# Designing a minibinder for a Chlamydiaceae BFN domain

A leucine on an exposed β-strand marks this site on the target, a BFN domain-containing protein from Chlamydiaceae. It offers a binder both a backbone to pair with and a hydrophobic side chain to cover.

Target: MSLEKELLEETPLVLLNFYKLVSFCNYAGMILGTEEKKFAIYGHVSMGQAFQGADTEGHSPQRPFAHDLLNFVFSGFDIQVLRVVINDYKDNVFYTRLFLEQKDREFLYVVDVDARPSDSIPLALTHKIPILCVKSVFDAVVPYEE

Starting binder: MKLNIMLFDFEGGKLYLATDEFPELSEEERRVRKSLMAQTAVESLEKYVDDGEEREEIRRAVIEVFRRAR

Backbone model:
């Protein structure tokens, strides 16, 4: 099998940690990355409400009401959240794809969905699944410095 | 549309792919999405298969389906 032409290795990924939510007067930011490089995804100040208590490192985010309903639907249809991938950054917007799985008898469905980081990243934390970034995107983001 | 779906039938050994590609995507965006979905599909399928030869067959089948996809 040729590794240089294999779809499975064509898009290198970086595993991210979630470090904290930072809050400002007019906006909030999710700090993600690795020990070597961190970056921020900024958004509306209401983003912090979705992460109640997430301003301190190590705390699990509180689930917003909409996520509770979504999680009941997932449970009812035996849907598992697999991973979140930050796949693009353009025009100051980060894009994520949310990957889902459903096993129904002999059938396995795998689905990806376009999602905002402010929706997908809290779901990833609640479900304790990997948050990944396409390496070319990770290399291009501006580092976050405190 | 904003999603891709892969279906695998373990009884029949058949794989199906349905993709939606609106809005218009660049060639690079299409390539990345195909690659990510292919990676994820293989990882998901391999959770239900322990045999190394079966896993290689699945990997080849996934690659072939995604190579034919737009």
């Amino acid at each position: 099998m040729s590794l240089e032409k294999e779809l499975l290795e064509e898009t290198p990924l970086v595993l991210l940690n979630f470090y904290k939510l930072v809050s400002f007067c007019n906006y909030a930011g999710m700090i993600l990355g690795t020990e070597e490089k961190k970056f921020a995804i900024y958004g509306h100040v209401s983003m912090g409400q979705a992460f109640q208590g997430a301003d301190t490192e190590g705390h699990s985010p509180q689930r917003p009401f909409a996520h509770d309903l979504l999680n009941f639907v997932f449970s009812g249809f035996d849907i598992q959240v697999l991973r979140v991938v930050i796949n693009d950054y353009k025009d100051n917007v980060f894009y994520t794809r949310l990957f889902l799985e459903q096993k129904d008898r002999e059938f396995l469905y795998v689905v990806d969905v376009d999602a905002r980081p402010s929706d997908s990243i809290p779901l990833a934390l609640t479900h304790k699944i990997p948050i990944l970034c396409v390496k070319s995107v990770f290399d291009a983001v501006v580092p976050y410095e405190e | 549309m904003k999603l891709n779906i892969m279906l695998f039938d373990f009884e029949g050994g058949k794989l199906y792919l349905a993709t939606d590609e609106f809005p218009e995507l660049s060639e690079e965006e299409r390539r990345v999405r195909k690659s990510l979905m292919a990676q994820t599909a293989v990882e998901s399928l391999e959770k239900y298969v322990d045999d190394g030869e079966e896993r290689e067959e699945i990997r080849r089948a996934v690659i072939e389906v995604f190579r034919r996809a737009r």

That leucine is target L108. The binder initially pairs its first strand with this target strand and lays its first helix alongside. All structures and outcomes here are predictions, with no affinity measurements behind them. Each variant makes replacements in the parent, the best binder so far.

## Y16V + D20E + Q39R

What follows from changing the second strand and first helix together?

Predicted affinity falls, so the parent stays. The pose shifts: binder V16 pairs with the backbone of target L108 and V110, while binder K2 releases target R97 and D114. No single replacement can be blamed.

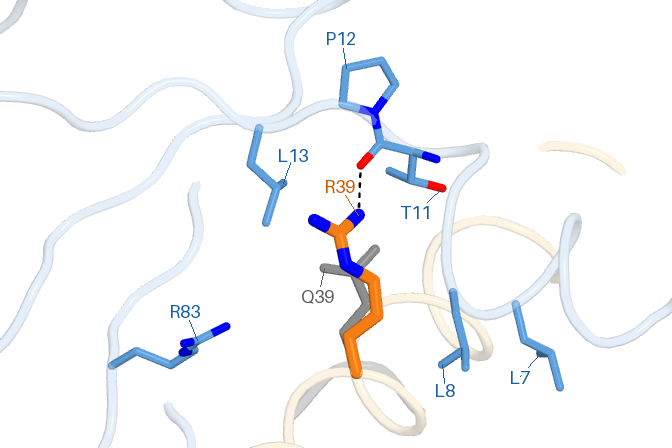
Q39R near target L8, T11 and L13, with the old side chain gray, the new orange and target residues blue. The close-ups each come from a single predicted structure, whose polar contacts are dashed; the text counts only contacts that most of the models share.

## Y16V + T19L + D20E

What if all the replacements lie in the second strand?

This set is expected to hurt and is dropped. The second strand again pairs with the target, and binder E20 forms a salt bridge with target R97, but binder L19 only grazes target D112.

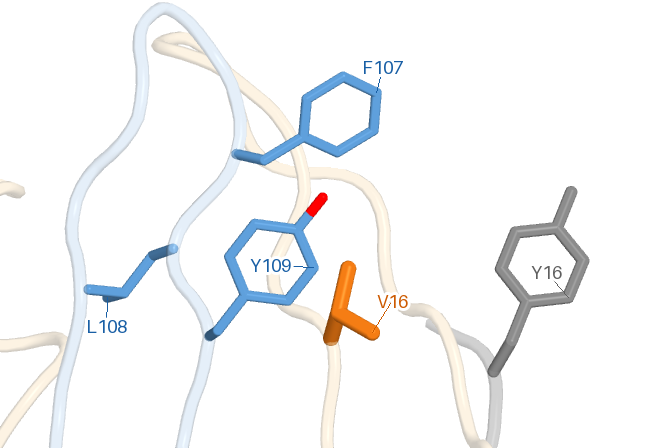
Y16V beside target F107, L108 and Y109, with the old binder laid onto the new pose.

## L7V + Y16V + S44V

How do valines in both strands and the first helix fare?

The calculation favors them, and this variant becomes the parent. Binder V7 leaves the interface as the second strand takes over the pairing. Binder S44 had hydrogen-bonded to target E101; valine instead nestles among target L82, E101, L108 and V110. Since Y16V also appeared in both disfavored variants, this hydrophobic packing may make the difference, though L7V could contribute.

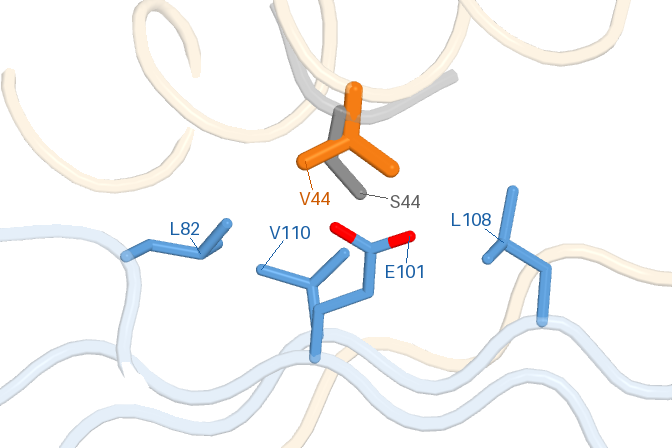
S44V among target L82, E101, L108 and V110.

## D20E + R31Y + R33Q + V44I

What happens when two helix arginines go and two other side chains grow?

Predicted affinity falls sharply, and the parent stands. Binder position 20 loses its salt bridge to target R97, and binder Q33 scarcely reaches that arginine. Binder I44 keeps its hydrophobic partners but loses target E101, perhaps fitting less well than valine.

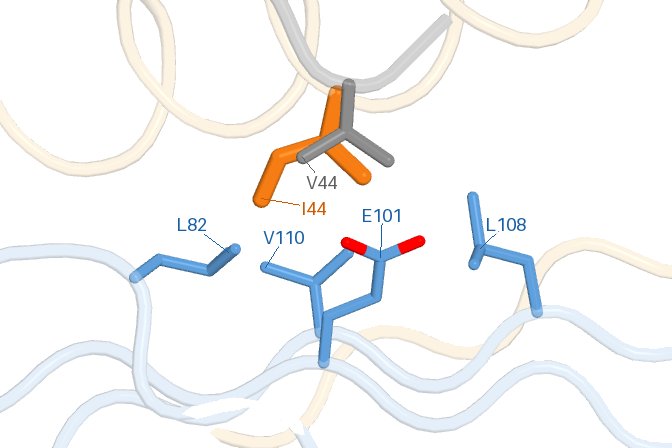
V44I among target L82, E101, L108 and V110.

## T40L + Y48W + E64I

How does the target receive more hydrophobic helices?

The variant is disfavored and set aside. Binder L40 reaches beyond target F99 to L82, R83 and V110, binder W48 keeps tyrosine's partners, and binder I64 makes no lasting contact. These contacts do not readily explain the decline.

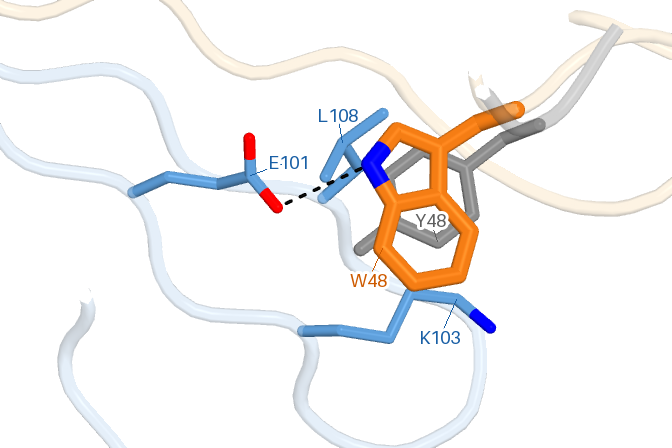
Y48W beside target E101, K103 and L108.

## K2S + D20E + Q39R

What comes of a loop serine, a longer strand acid and a helix arginine?

Predicted affinity holds about level, leaving the parent in place. Binder position 2 stays off the target. Binder E20 keeps the bridge to target R97 but loses a hydrogen bond to target D114, while binder R39 engages target L8, T11 and L13.

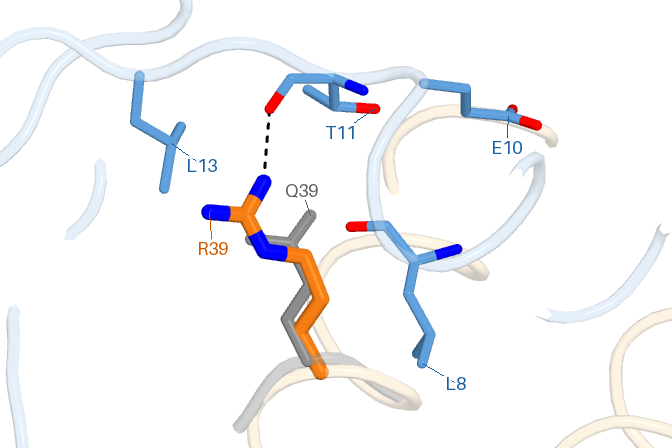
Q39R near target L8, E10, T11 and L13.

## Q39R

What does that arginine do alone?

It is expected to make little difference and is not kept. Glutamine only brushed the target, whereas arginine hydrogen-bonds to the backbone of target L8 and T11 and rests against L13. Extra contacts need not raise predicted affinity.

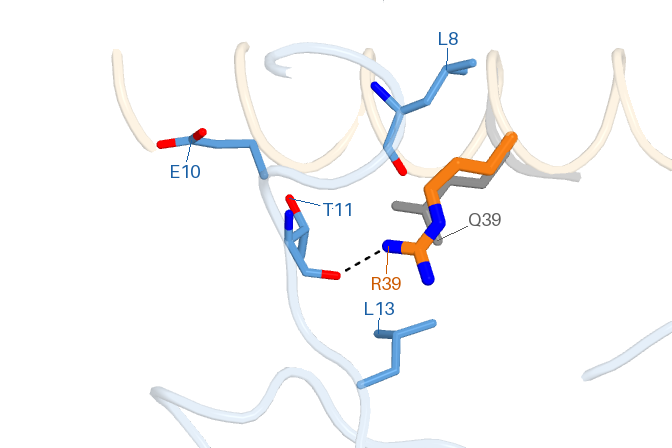
Q39R beside target L8, T11 and L13.

## A18I + R33Y + L36E + V44I

How do two isoleucines, a tyrosine and a glutamate fare at the interface?

They are strongly disfavored and discarded. Binder I18 and I44 keep their predecessors' partners, and binder Y33 hydrogen-bonds to target D112. L36E loses target T11 and sets a charge against hydrophobic target L13 and V85, a plausible cost because carboxylates prefer water.

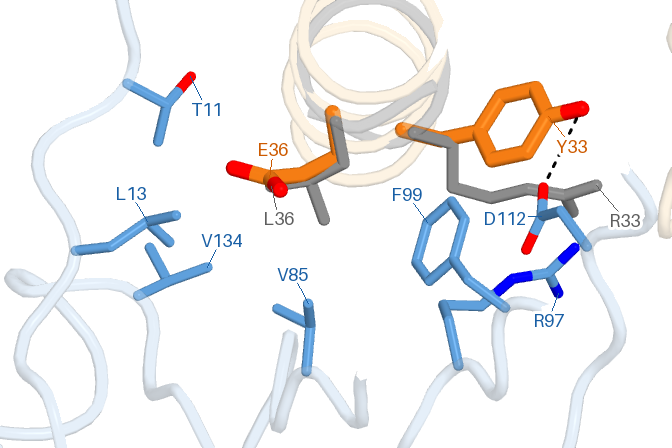
L36E and R33Y with target L13, V85, R97 and D112.

## A18V + E29Q + R33Y + M37F

What if the first helix gains aromatic rings and sheds an acid, alongside a strand valine?

A large drop in predicted affinity leaves the parent unchanged. Binder Q29 turns a like-charge encounter with target D88 into a hydrogen bond, and binder V18 preserves the pairing. However, binder Y33 hardly meets target R97, and binder F37 loses target V111. Rigid rings may fit here less well than flexible chains.

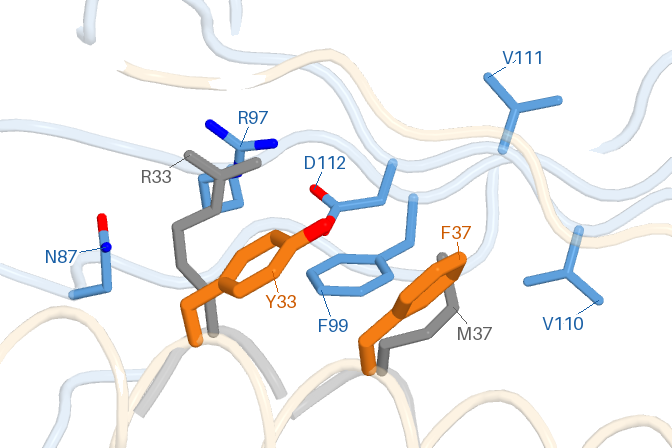
M37F and R33Y near target R97, V110, V111 and D112.

## L15M + A18S + T19E + L36A

What results from reworking the second strand while shortening a helix leucine?

This is expected to hurt greatly and is not carried forward. No reliable pose emerges, so the new contacts are unknown. Possible costs include losing binder L36's packing against target T11, L13 and V85, and placing an acid where binder T19 bonded to target D112.

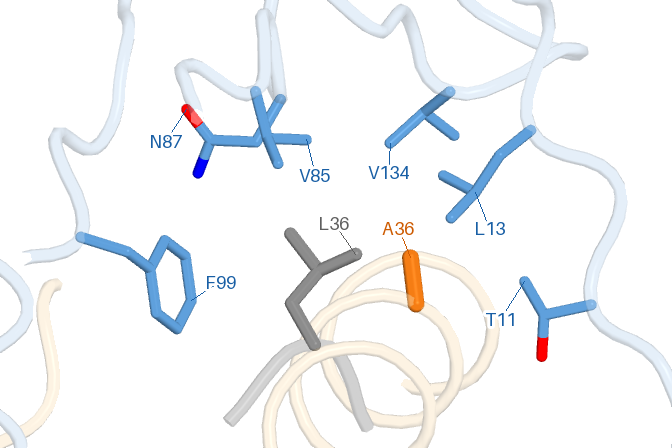
L36A with target T11, L13 and V85.

## V42F

Does a ring at this first-helix position matter?

Predicted affinity rises, and V42F joins the parent. Neither side chain touches the target steadily, so direct contacts do not explain the gain. Phenylalanine might improve the binder's own packing.

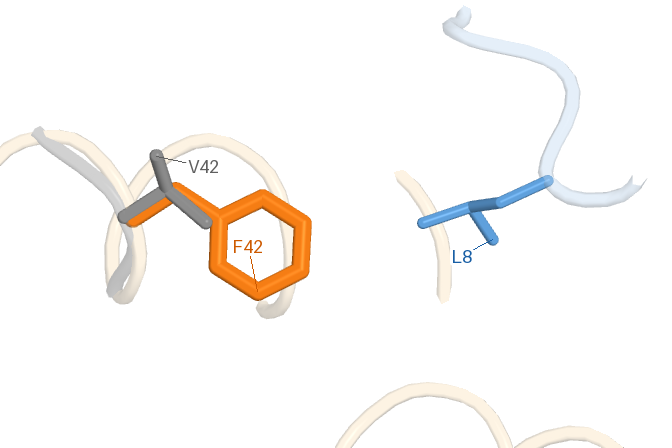
V42F with target L8.

## D20E + P23S + E43D + R67M

How do two resized acids, a loop serine and a second-helix methionine fare?

Together they are expected to help, giving a new parent. Binder M67 lies against target L3 and L7, a hydrophobic patch that arginine only skimmed. Binder E20 and D43 retain salt bridges to target R97 and R83 respectively, and binder S23 stays clear. Methionine is a plausible contributor, but its effect is not isolated.

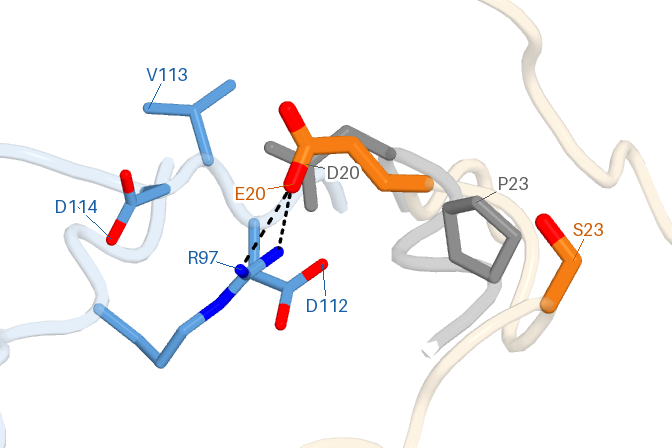
D20E and P23S with target R97, D112 and D114.

## R31K + R33Y + M37F

What do the paired helix rings do in this parent, alongside a lysine?

The calculation strongly disfavors the variant, so the parent remains. Binder K31 sits off the target, and binder positions 33 and 37 both lose target D112, despite gaining target N87 and F99 respectively. The pose shifts back toward first-strand pairing.

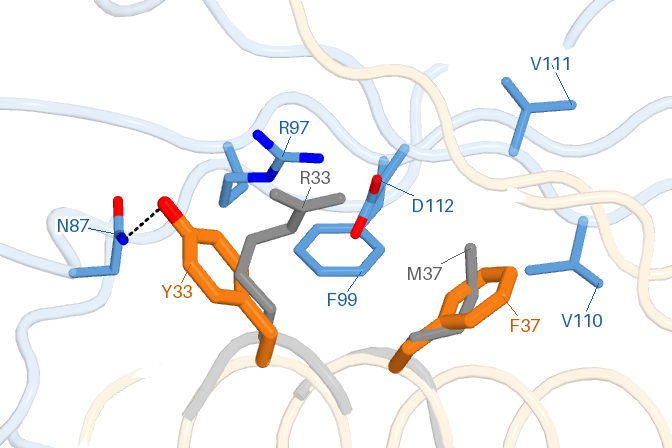
M37F and R33Y among target N87, R97, F99 and D112.

## I63L

Does side-chain branching matter here on the second helix?

Predicted affinity barely moves, and isoleucine is retained. Leucine trades target E4 and L7 for target L8, apparently an even exchange.

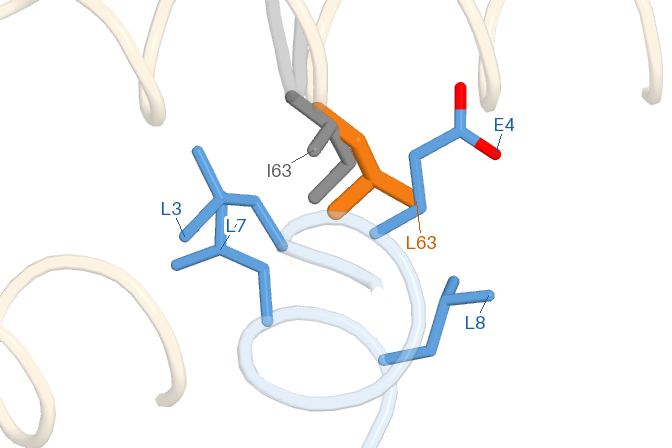
I63L near target E4, L7 and L8.

## E20Y + F42W + Y48K

What follows when rings and charges are redistributed?

Predicted affinity drops steeply, and the variant is dropped. Binder Y20 forfeits the bridge to target R97, while binder W42 stays off the target. Binder K48 forms a salt bridge with target E101 but loses tyrosine's packing against target K103. The first strand resumes pairing, suggesting that the parent's arrangement is destabilized.

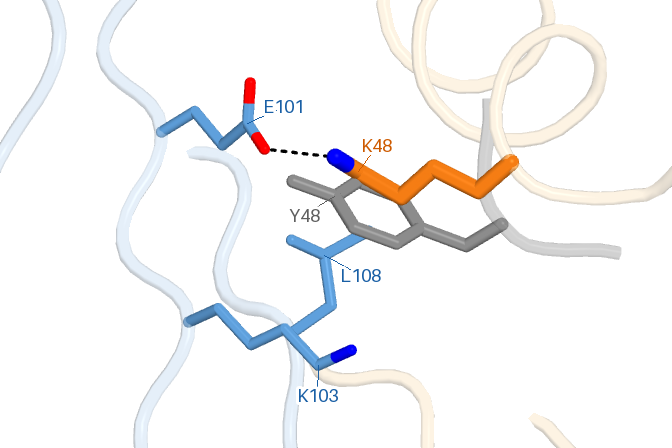
Y48K beside target E101, K103 and L108.

## G13Y + V16L + M37F

How does a bulkier second strand combine with a helix phenylalanine?

The combination is disfavored, and the parent stays. Binder Y13 leans on target K103 and E106, and binder L16 adds target F107. Binder F37 exchanges target V111 for F99. Every variant containing M37F loses predicted affinity, though it is never tested alone.

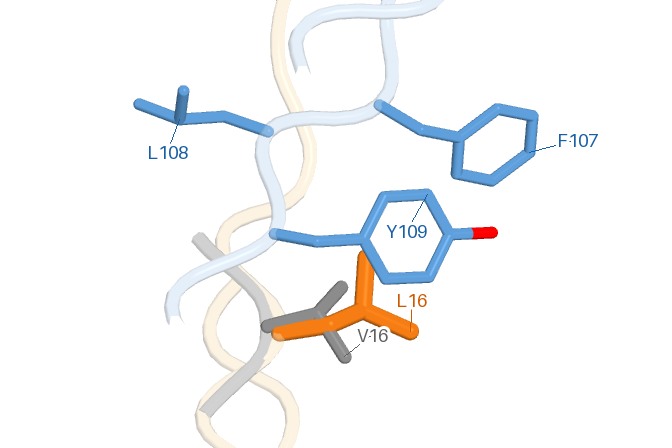
V16L beside target F107, L108 and Y109.

## What this target wants

The best design carries L7V + Y16V + D20E + P23S + V42F + E43D + S44V + R67M and is strongly favored over the start, with a confidently predicted interface.

Final binder: MKLNIMVFDFEGGKLVLATEEFSELSEEERRVRKSLMAQTAFDVLEKYVDDGEEREEIRRAVIEVFMRAR

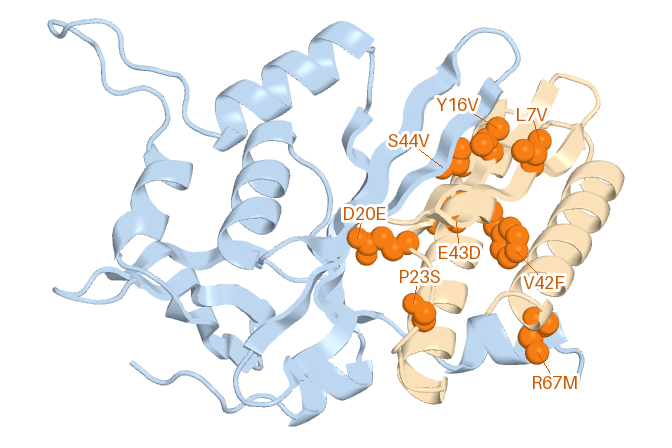
The final complex, with the target pale blue, the binder pale orange and side chains that differ from the start as orange spheres.

The predictions favor a binder whose K14, V16 and A18 pair with the target backbone from E106 to D112. Beside that strand, they favor aliphatic binder side chains: L36 against target L13 and V85, flexible M37 over target V110 and V111, and compact V44 beside target L108. Binder Y48 supplies both a ring for packing and a hydrogen bond to target E101. Binder I63 and M67 cover the target's N-terminal helix, while binder F42 seems to help indirectly.

The favored design also matches charges: binder E20, E29 and D43 meet target R97, K90 and R83, and binder R33 and K47 meet target D112 and E101.

On evidence from combined replacements only, the predictions discourage replacing binder A18, R33 or Y48, charging or shortening binder L36, putting phenylalanine at binder position 37, and enlarging binder V44.